# A minibinder interface on a chemoreceptor zinc-binding domain

The site poses a mixed chemical problem: a binder must cover helices bearing both aliphatic and charged side chains, along with a glycine-rich loop carrying a phenylalanine. The target is a chemoreceptor zinc-binding domain-containing protein from the Bacteroidota/Chlorobiota group, and the binder is a helical protein of 94 residues. All structures and binding outcomes here are computed, not measured.

Target sequence: MVTKEAIDAALSAHAQWKKRLQDAATNGQSDFEVEIVKKDNECQFGKWLSSLSQEEKNSEDYQKIKTVHAEFHTIAGEILKLAISGQKTDAMKMLEFGGQYGVSTGKLVLALNSWKSKL

Starting binder: QQQEQEDSNITIMLLAMMLMDFMQDYKNARKQGKSKEYLREVASKQLEFLAQLLDQLYENAKRKGDDEDDKEELKIVEKLMKLFRDLAIEINSQ

Modelled complex:
């Protein structure tokens, strides 16, 4: 069942990734694993999305969220991979102004808030 | 309850953090020698998303009641809209 509380939890959880990725790029290491981070179905929100009914999954809001959420995890996983493989400059470019991280976050937050407003 | 109030304010807090991060990232890019023309081009999508989010939050805040918390929420959103407008003017200026 789609609830405002589940969406707020997603907003809070995904907001933490900028600092995590910046720290990973700065330190060249992280406790997070690329193969897990890049998947959209390993986080709590992704598991919650998978648990929704087929009717809920047919909605335009769900389909938009599924798309932008997967894009966010793809971008986050790529930044993490670059950070821990010694490609600090490339990781930082994705986090910089106008980089892919900010675009993917903007899409996700906007879509989540739009969905919440209809509940 | 306090939990309900915190949940209702999360998106506003995230927008404020996103705007502050965006402003800082812009300043850093300018210090690195990036031109305003380049930065306008690469930031256009993020600016669109921030504008749409602000519009959504503004409309939501206007629909709420007239108690002090609702009025304060609207004032916060209006301040964030002004901050966003000032940033958009800066990026688009010569």
């Amino acid at each position: 069942m789609v609830t405002k509380e589940a969406i707020d939890a997603a907003l809070s959880a995904h907001a933490q990734w900028k600092k995590r990725l910046q720290d990973a790029a700065t330190n060249g290491q992280s406790d997070f694993e690329v193969e897990i981070v890049k998947k959209d179905n390993e986080c709590q929100f992704g598991k919650w999305l998978s648990s929704l009914s087929q009717e809920e999954k047919n909605s335009e809001d769900y389909q938009k969220i599924k798309t932008v959420h997967a894009e966010f995890h793809t971008i986050a996983g790529e930044i993490l991979k670059l950070a821990i493989s010694g490609q600090k400059t490339d990781a930082m470019k994705m986090l910089e102004f106008g980089g892919q991280y900010g675009v993917s976050t903007g899409k996700l937050v906007l879509a989540l808030n739009s969905w919440k407003s209809k509940l | 309850q306090q939990q309900e109030q915190e949940d209702s304010n999360i998106t506003i807090m995230l927008l404020a953090m996103m705007l502050m991060d965006f402003m800082q990232d812009y300043k850093n890019a300018r210090k690195q020698g990036k031109s305003k023309e380049y930065l306008r081009e690469v930031a256009s999508k993020q600016l669109e998303f921030l504008a749409q989010l602000l519009d959504q939050l503004y409309e939501n805040a206007k629909r709420k009641g007239d108690d002090e918390d609702d009025k304060e929420e609207l004032k916060i959103v209006e301040k964030l809209m002004k901050l966003f407008r000032d940033l958009a003017i800066e990026i688009n200026s010569q």

Each trial mutates the reference, the best design so far, and is compared with it. Mutations are always in the binder, and target residues are marked as such.

## Helix 2 and the target's Asn113

The predicted effect of Leu53Phe on binding is unfavorable. Leu53, on helix 2, rests against target Asn113, and phenylalanine also reaches target Val109. The added contact does not help, perhaps because a rigid ring fits poorly between the helices.

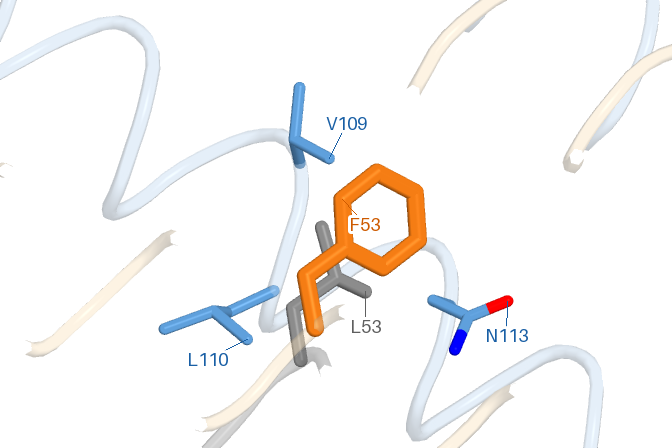
Leu53Phe beside target Val109, Leu110 and Asn113, with the old side chain gray, the new one orange and target residues blue. Here and below, any dashes link polar atoms that lie close in one sampled model; the discussion ignores those that don't recur across predictions.

According to the prediction, the Ala29Ile/Gln56Arg variant binds far worse than the reference. Originally, Ala29 on helix 1 grazes target Phe97, and Gln56 on helix 2 hydrogen-bonds to target Asn113. The variant cannot be placed reliably, so its contacts are unknown and neither mutation can be singled out.

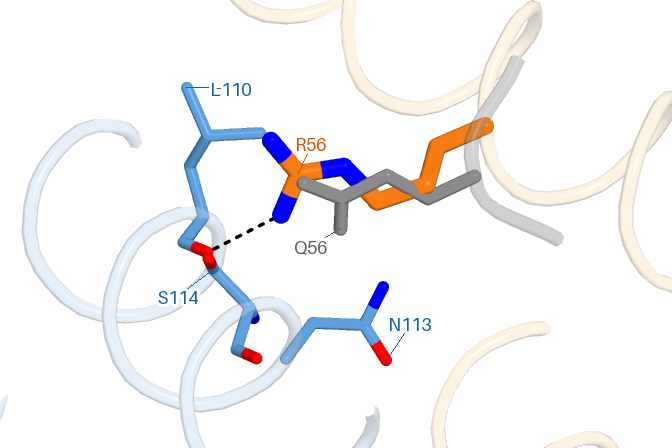
Gln56Arg near target Leu110, Asn113 and Ser114.

## The target's Phe97 loop

In the Phe22Leu variant, predicted recognition of the target is greatly improved. Both side chains at this helix 1 position contact target Phe97. With leucine, Ile91 on helix 3 also meets that ring, and Gln56 gains a hydrogen bond to target Ser114. A smaller, nonaromatic residue may let the ring settle further into the binder. This variant becomes the reference.

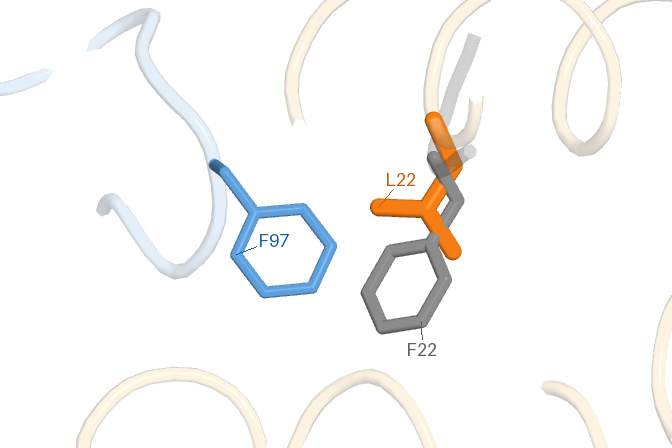
Phe22Leu beside target Phe97.

For binding, Val42Asn is predicted to be inconsequential. On helix 2, it trades a contact with target Gly98 for a hydrogen bond to the backbone of target Phe97. Gln46 gains a bond to the target Gly98 backbone, while Gln56 loses its bond to target Ser114. The changes appear to balance, and valine stays.

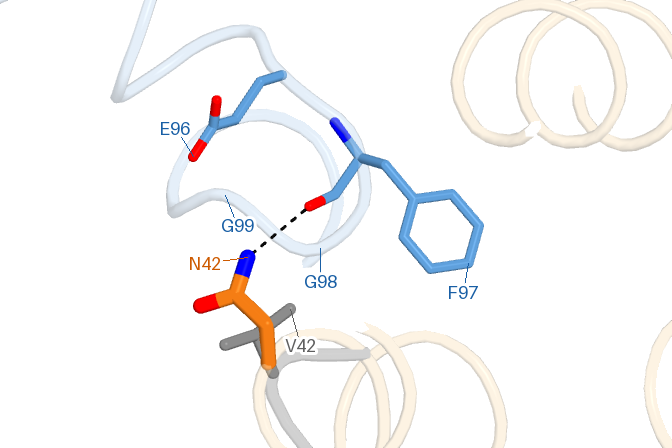
Val42Asn beside the target loop from Glu96 to Gly99.

## Along the target's helices

The computed effect of Gln56Tyr is strongly unfavorable. Glutamine hydrogen-bonds to target Asn113 and Ser114, whereas tyrosine only lies against target Ser117. This polar patch seems to suit a flexible amide better than a bulky ring.

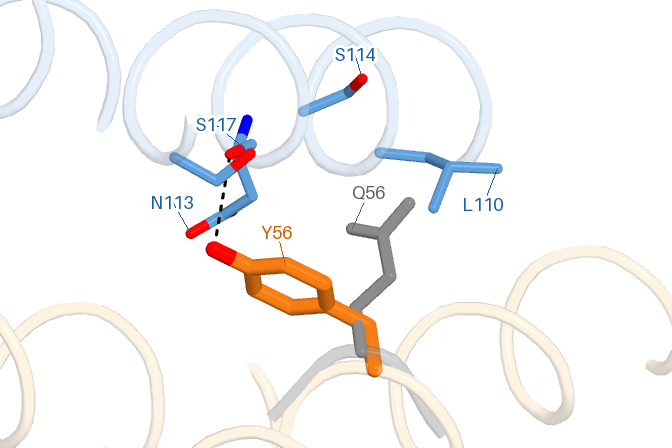
Gln56Tyr near target Leu110, Asn113, Ser114 and Ser117.

The Ile10Arg/Gln52Trp variant is predicted to bind far worse than the reference. In the reference, Ile10 on helix 1 touches target Asp8, and Gln52 on helix 2 touches target Leu110. Arginine might seem suited to the aspartate and tryptophan to the leucine, but no dependable complex emerges, and the cause remains unresolved.

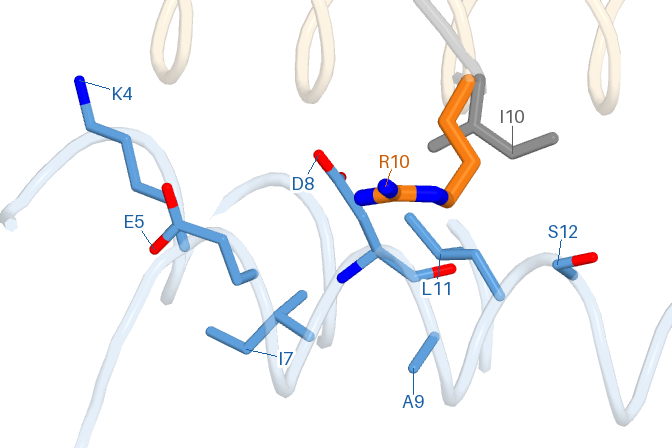
Ile10Arg, with the variant laid onto the earlier design's pose, near target Lys4, Asp8, Leu11 and Ser12.

In the Thr11Ser/Val42Asp variant, modelled recognition is poorer than in the reference. On helix 1, serine keeps threonine's hydrogen bond to target Lys116 and forms a bond to target Asn113 in place of a packing contact. Asp42 still touches target Gly98, and Gln56 loses its bond to target Ser114. Since neutral asparagine is tolerated at 42, the charge may be costly, though the missing threonine methyl could also matter.

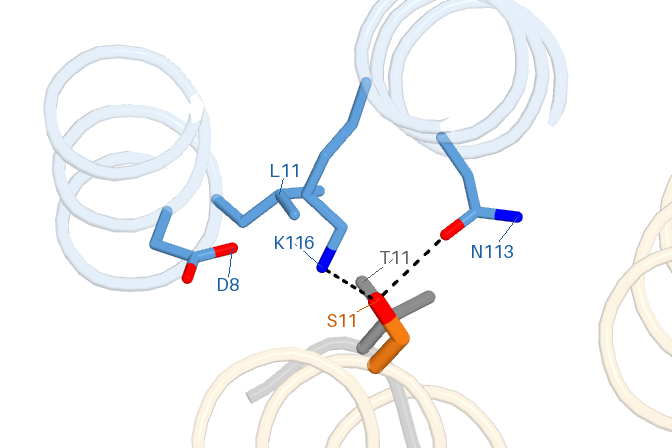
Thr11Ser near target Asp8, Leu11, Asn113 and Lys116.

For binding, Phe49Leu is predicted to be beneficial. On helix 2, leucine retains contact with target Gly106 and Lys107 and exchanges target Leu110 for Val103. Gln56 now touches target Leu110, and Gln46 hydrogen-bonds to the target Gly98 backbone. Glycine leaves a shallow hollow on a helix, which leucine may fit more closely than a ring does. The mutation is carried forward.

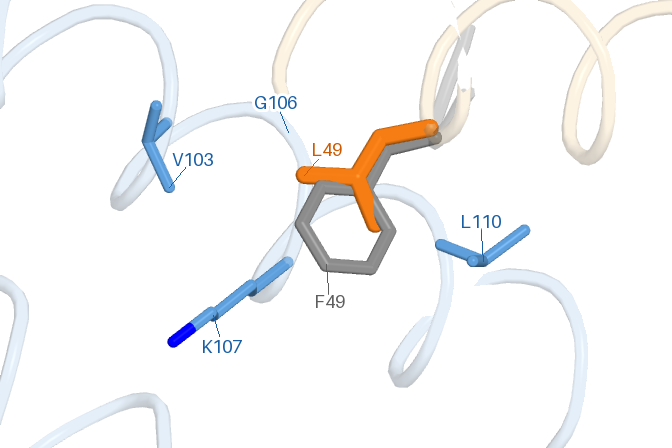
Phe49Leu against target Val103, Gly106, Lys107 and Leu110.

## The charged rim and neighboring contacts

The predicted effect of Asp25Arg/Ile91Phe is strongly unfavorable. Asp25, on helix 1, forms a salt bridge with target Lys18. Arginine puts a positive charge there instead, although it hydrogen-bonds to the backbone of target Leu95 and Glu96. Phe91, like isoleucine, contacts target Phe97. Asp21 picks up the bridge to target Lys18, but Met18 leaves target Val109 and Lys34 loses its bridge to target Glu96. Repulsion is a plausible cause, as is crowding by the new ring.

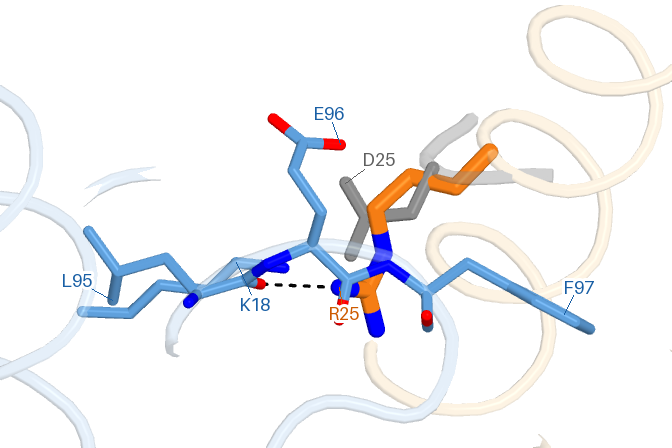
Asp25Arg near target Lys18, Leu95, Glu96 and Phe97.

According to the prediction, Ala29Lys binds about as well as the reference. Alanine has no stable contact here, while lysine forms a salt bridge with target Glu96. Lys34 loses its own bridge to that glutamate, and Asp21 replaces Asp25 at target Lys18. The charge pairs seem merely to change hands, and alanine is retained.

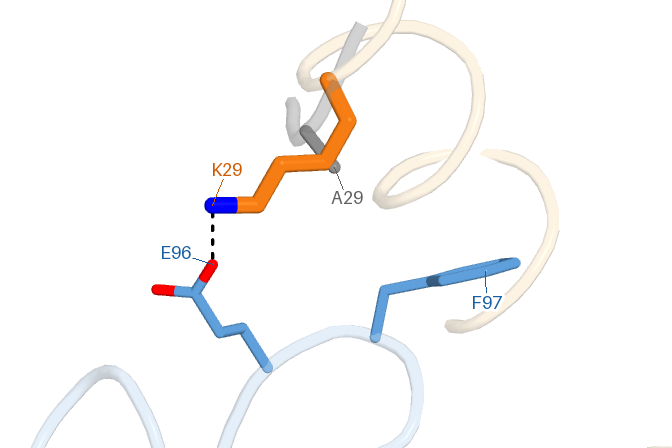
Ala29Lys beside target Glu96 and Phe97.

In the Leu57Tyr variant, predicted recognition roughly equals that of the reference. Tyrosine on helix 2 lies against target Asn113, which leucine only brushes. However, Thr11 loses its contacts with that asparagine, and Ile10 leaves target Asp8. The gain is probably offset, and the reference stands.

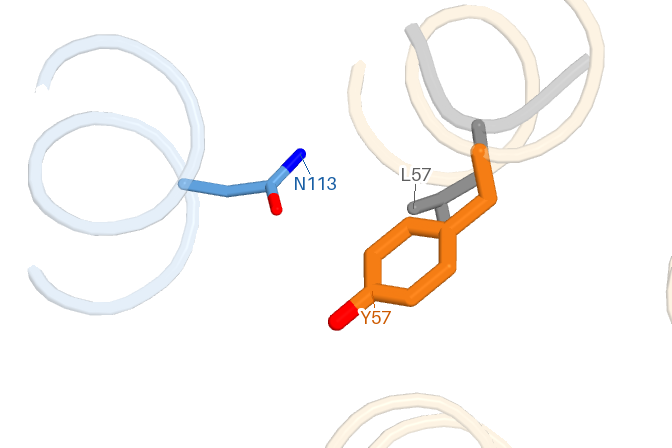
Leu57Tyr beside target Asn113.

For binding, Asp21Trp/Gln32Asn is predicted to be harmful. On helix 1, tryptophan leans on target Lys18, which aspartate only just reaches in this reference, and Asn32 loses glutamine's faint contact with target Glu96. Thr11 also loses its hydrogen bond to target Asn113. Removing an acid near the lysine may contribute, but neither mutation is tested alone.

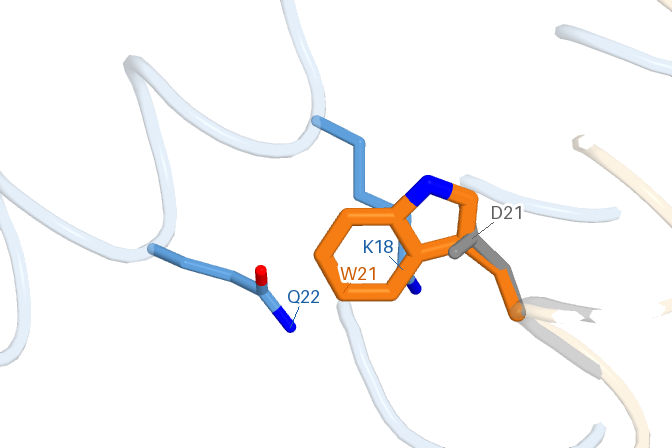
Asp21Trp near target Lys18 and Gln22.

## The paired faces of helices 1 and 2

The computed effect of Leu22Met is essentially null. Methionine keeps the contact with target Phe97, consistent with this position preferring a medium-sized, nonaromatic hydrophobic residue. Leucine remains.

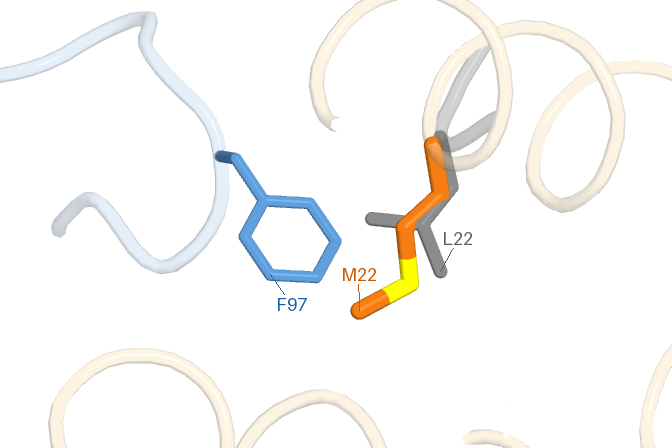
Leu22Met beside target Phe97.

The Asp25Glu/Leu53Ile variant is predicted to bind better than the reference. Glutamate keeps the salt bridge to target Lys18 and the contact with target Phe97, and also reaches target Glu96. Asp21 now pairs with the lysine too. Ile53 stays on target Val109 and Leu110 but withdraws from target Asn113. Better charge pairing, a better aliphatic fit or both could be responsible. Both mutations are kept.

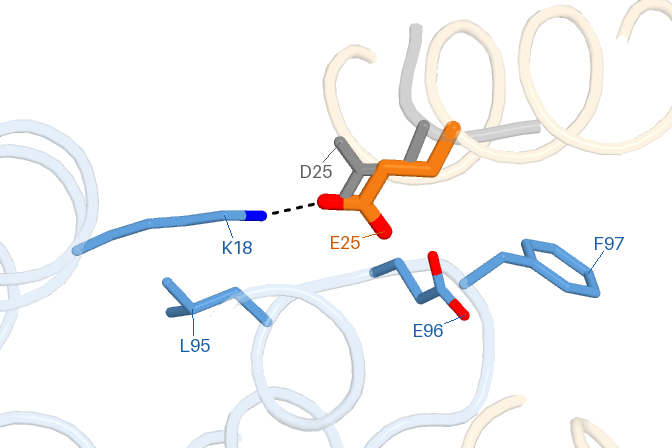
Asp25Glu near target Lys18, Leu95, Glu96 and Phe97.

In the Glu4His/Glu6His/Leu14Val/Asn60Gln variant, modelled recognition is improved. Neither histidine, near the start of helix 1, makes a lasting contact, whereas Glu4 skims target Lys4. Further along, Val14 preserves leucine's contacts with target Leu11 and Ala15. On helix 2, Gln60 hydrogen-bonds to target Asn113, which the shorter asparagine scarcely reaches. That bond is an attractive explanation, but its contribution is not isolated. All four mutations enter the reference.

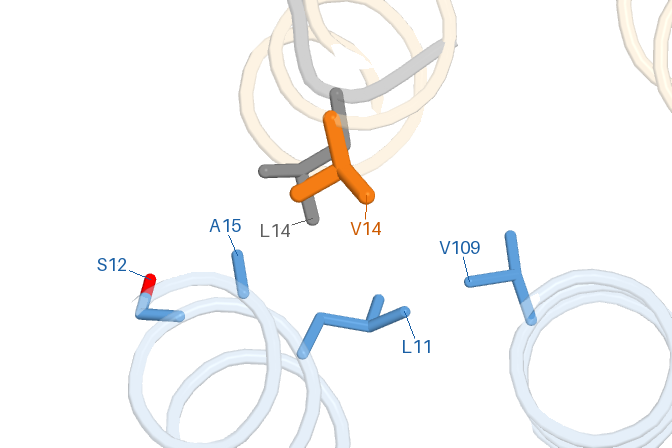
Leu14Val near target Leu11, Ser12, Ala15 and Val109.

For binding, Ala43Gly is predicted to make little difference. Alanine on helix 2 touches target Phe97, while glycine makes only marginal contact with target Phe97 and Gly98. The methyl group appears dispensable, but removing it brings no advantage, so alanine stays.

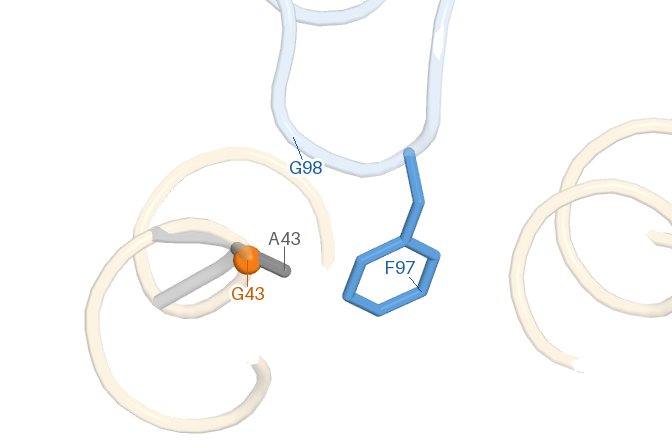
Ala43Gly beside target Phe97 and Gly98.

## The overall interface

The best design carries Glu4His/Glu6His/Leu14Val/Phe22Leu/Asp25Glu/Phe49Leu/Leu53Ile/Asn60Gln. Its interface is modelled with confidence, and it is predicted to bind far better than the starting binder.

Best design: QQQHQHDSNITIMVLAMMLMDLMQEYKNARKQGKSKEYLREVASKQLELLAQILDQLYEQAKRKGDDEDDKEELKIVEKLMKLFRDLAIEINSQ

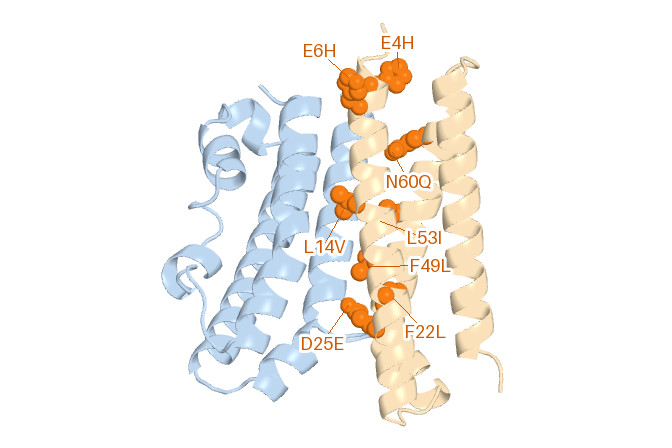
The whole final complex, with the target pale blue, the binder pale orange and side chains that differ from the start as orange spheres.

The predictions favor a hydrophobic cradle for target Phe97, formed by binder Leu22, Tyr26, Leu39, Ala43 and Ile91, with leucine or methionine at 22. They also favor aliphatic residues at binder positions 49 and 53, against the target helix from Val103 to Leu110. Binder Val14 covers target Leu11 and Ala15.

Around this core, the favored design places binder acids at 21 and 25 opposite target Lys18. Neutral hydrogen-bonding side chains, binder Thr11, Gln56 and Gln60, surround target Asn113, while binder Gln46 engages the loop backbone.

The clearest thing to avoid is an aromatic ring at binder position 22, 49, 53 or 56. A positive charge at 25 and a negative charge at 42 are also suspect, though each is seen only alongside another mutation. New contacts that displace existing ones bring no predicted gain by themselves.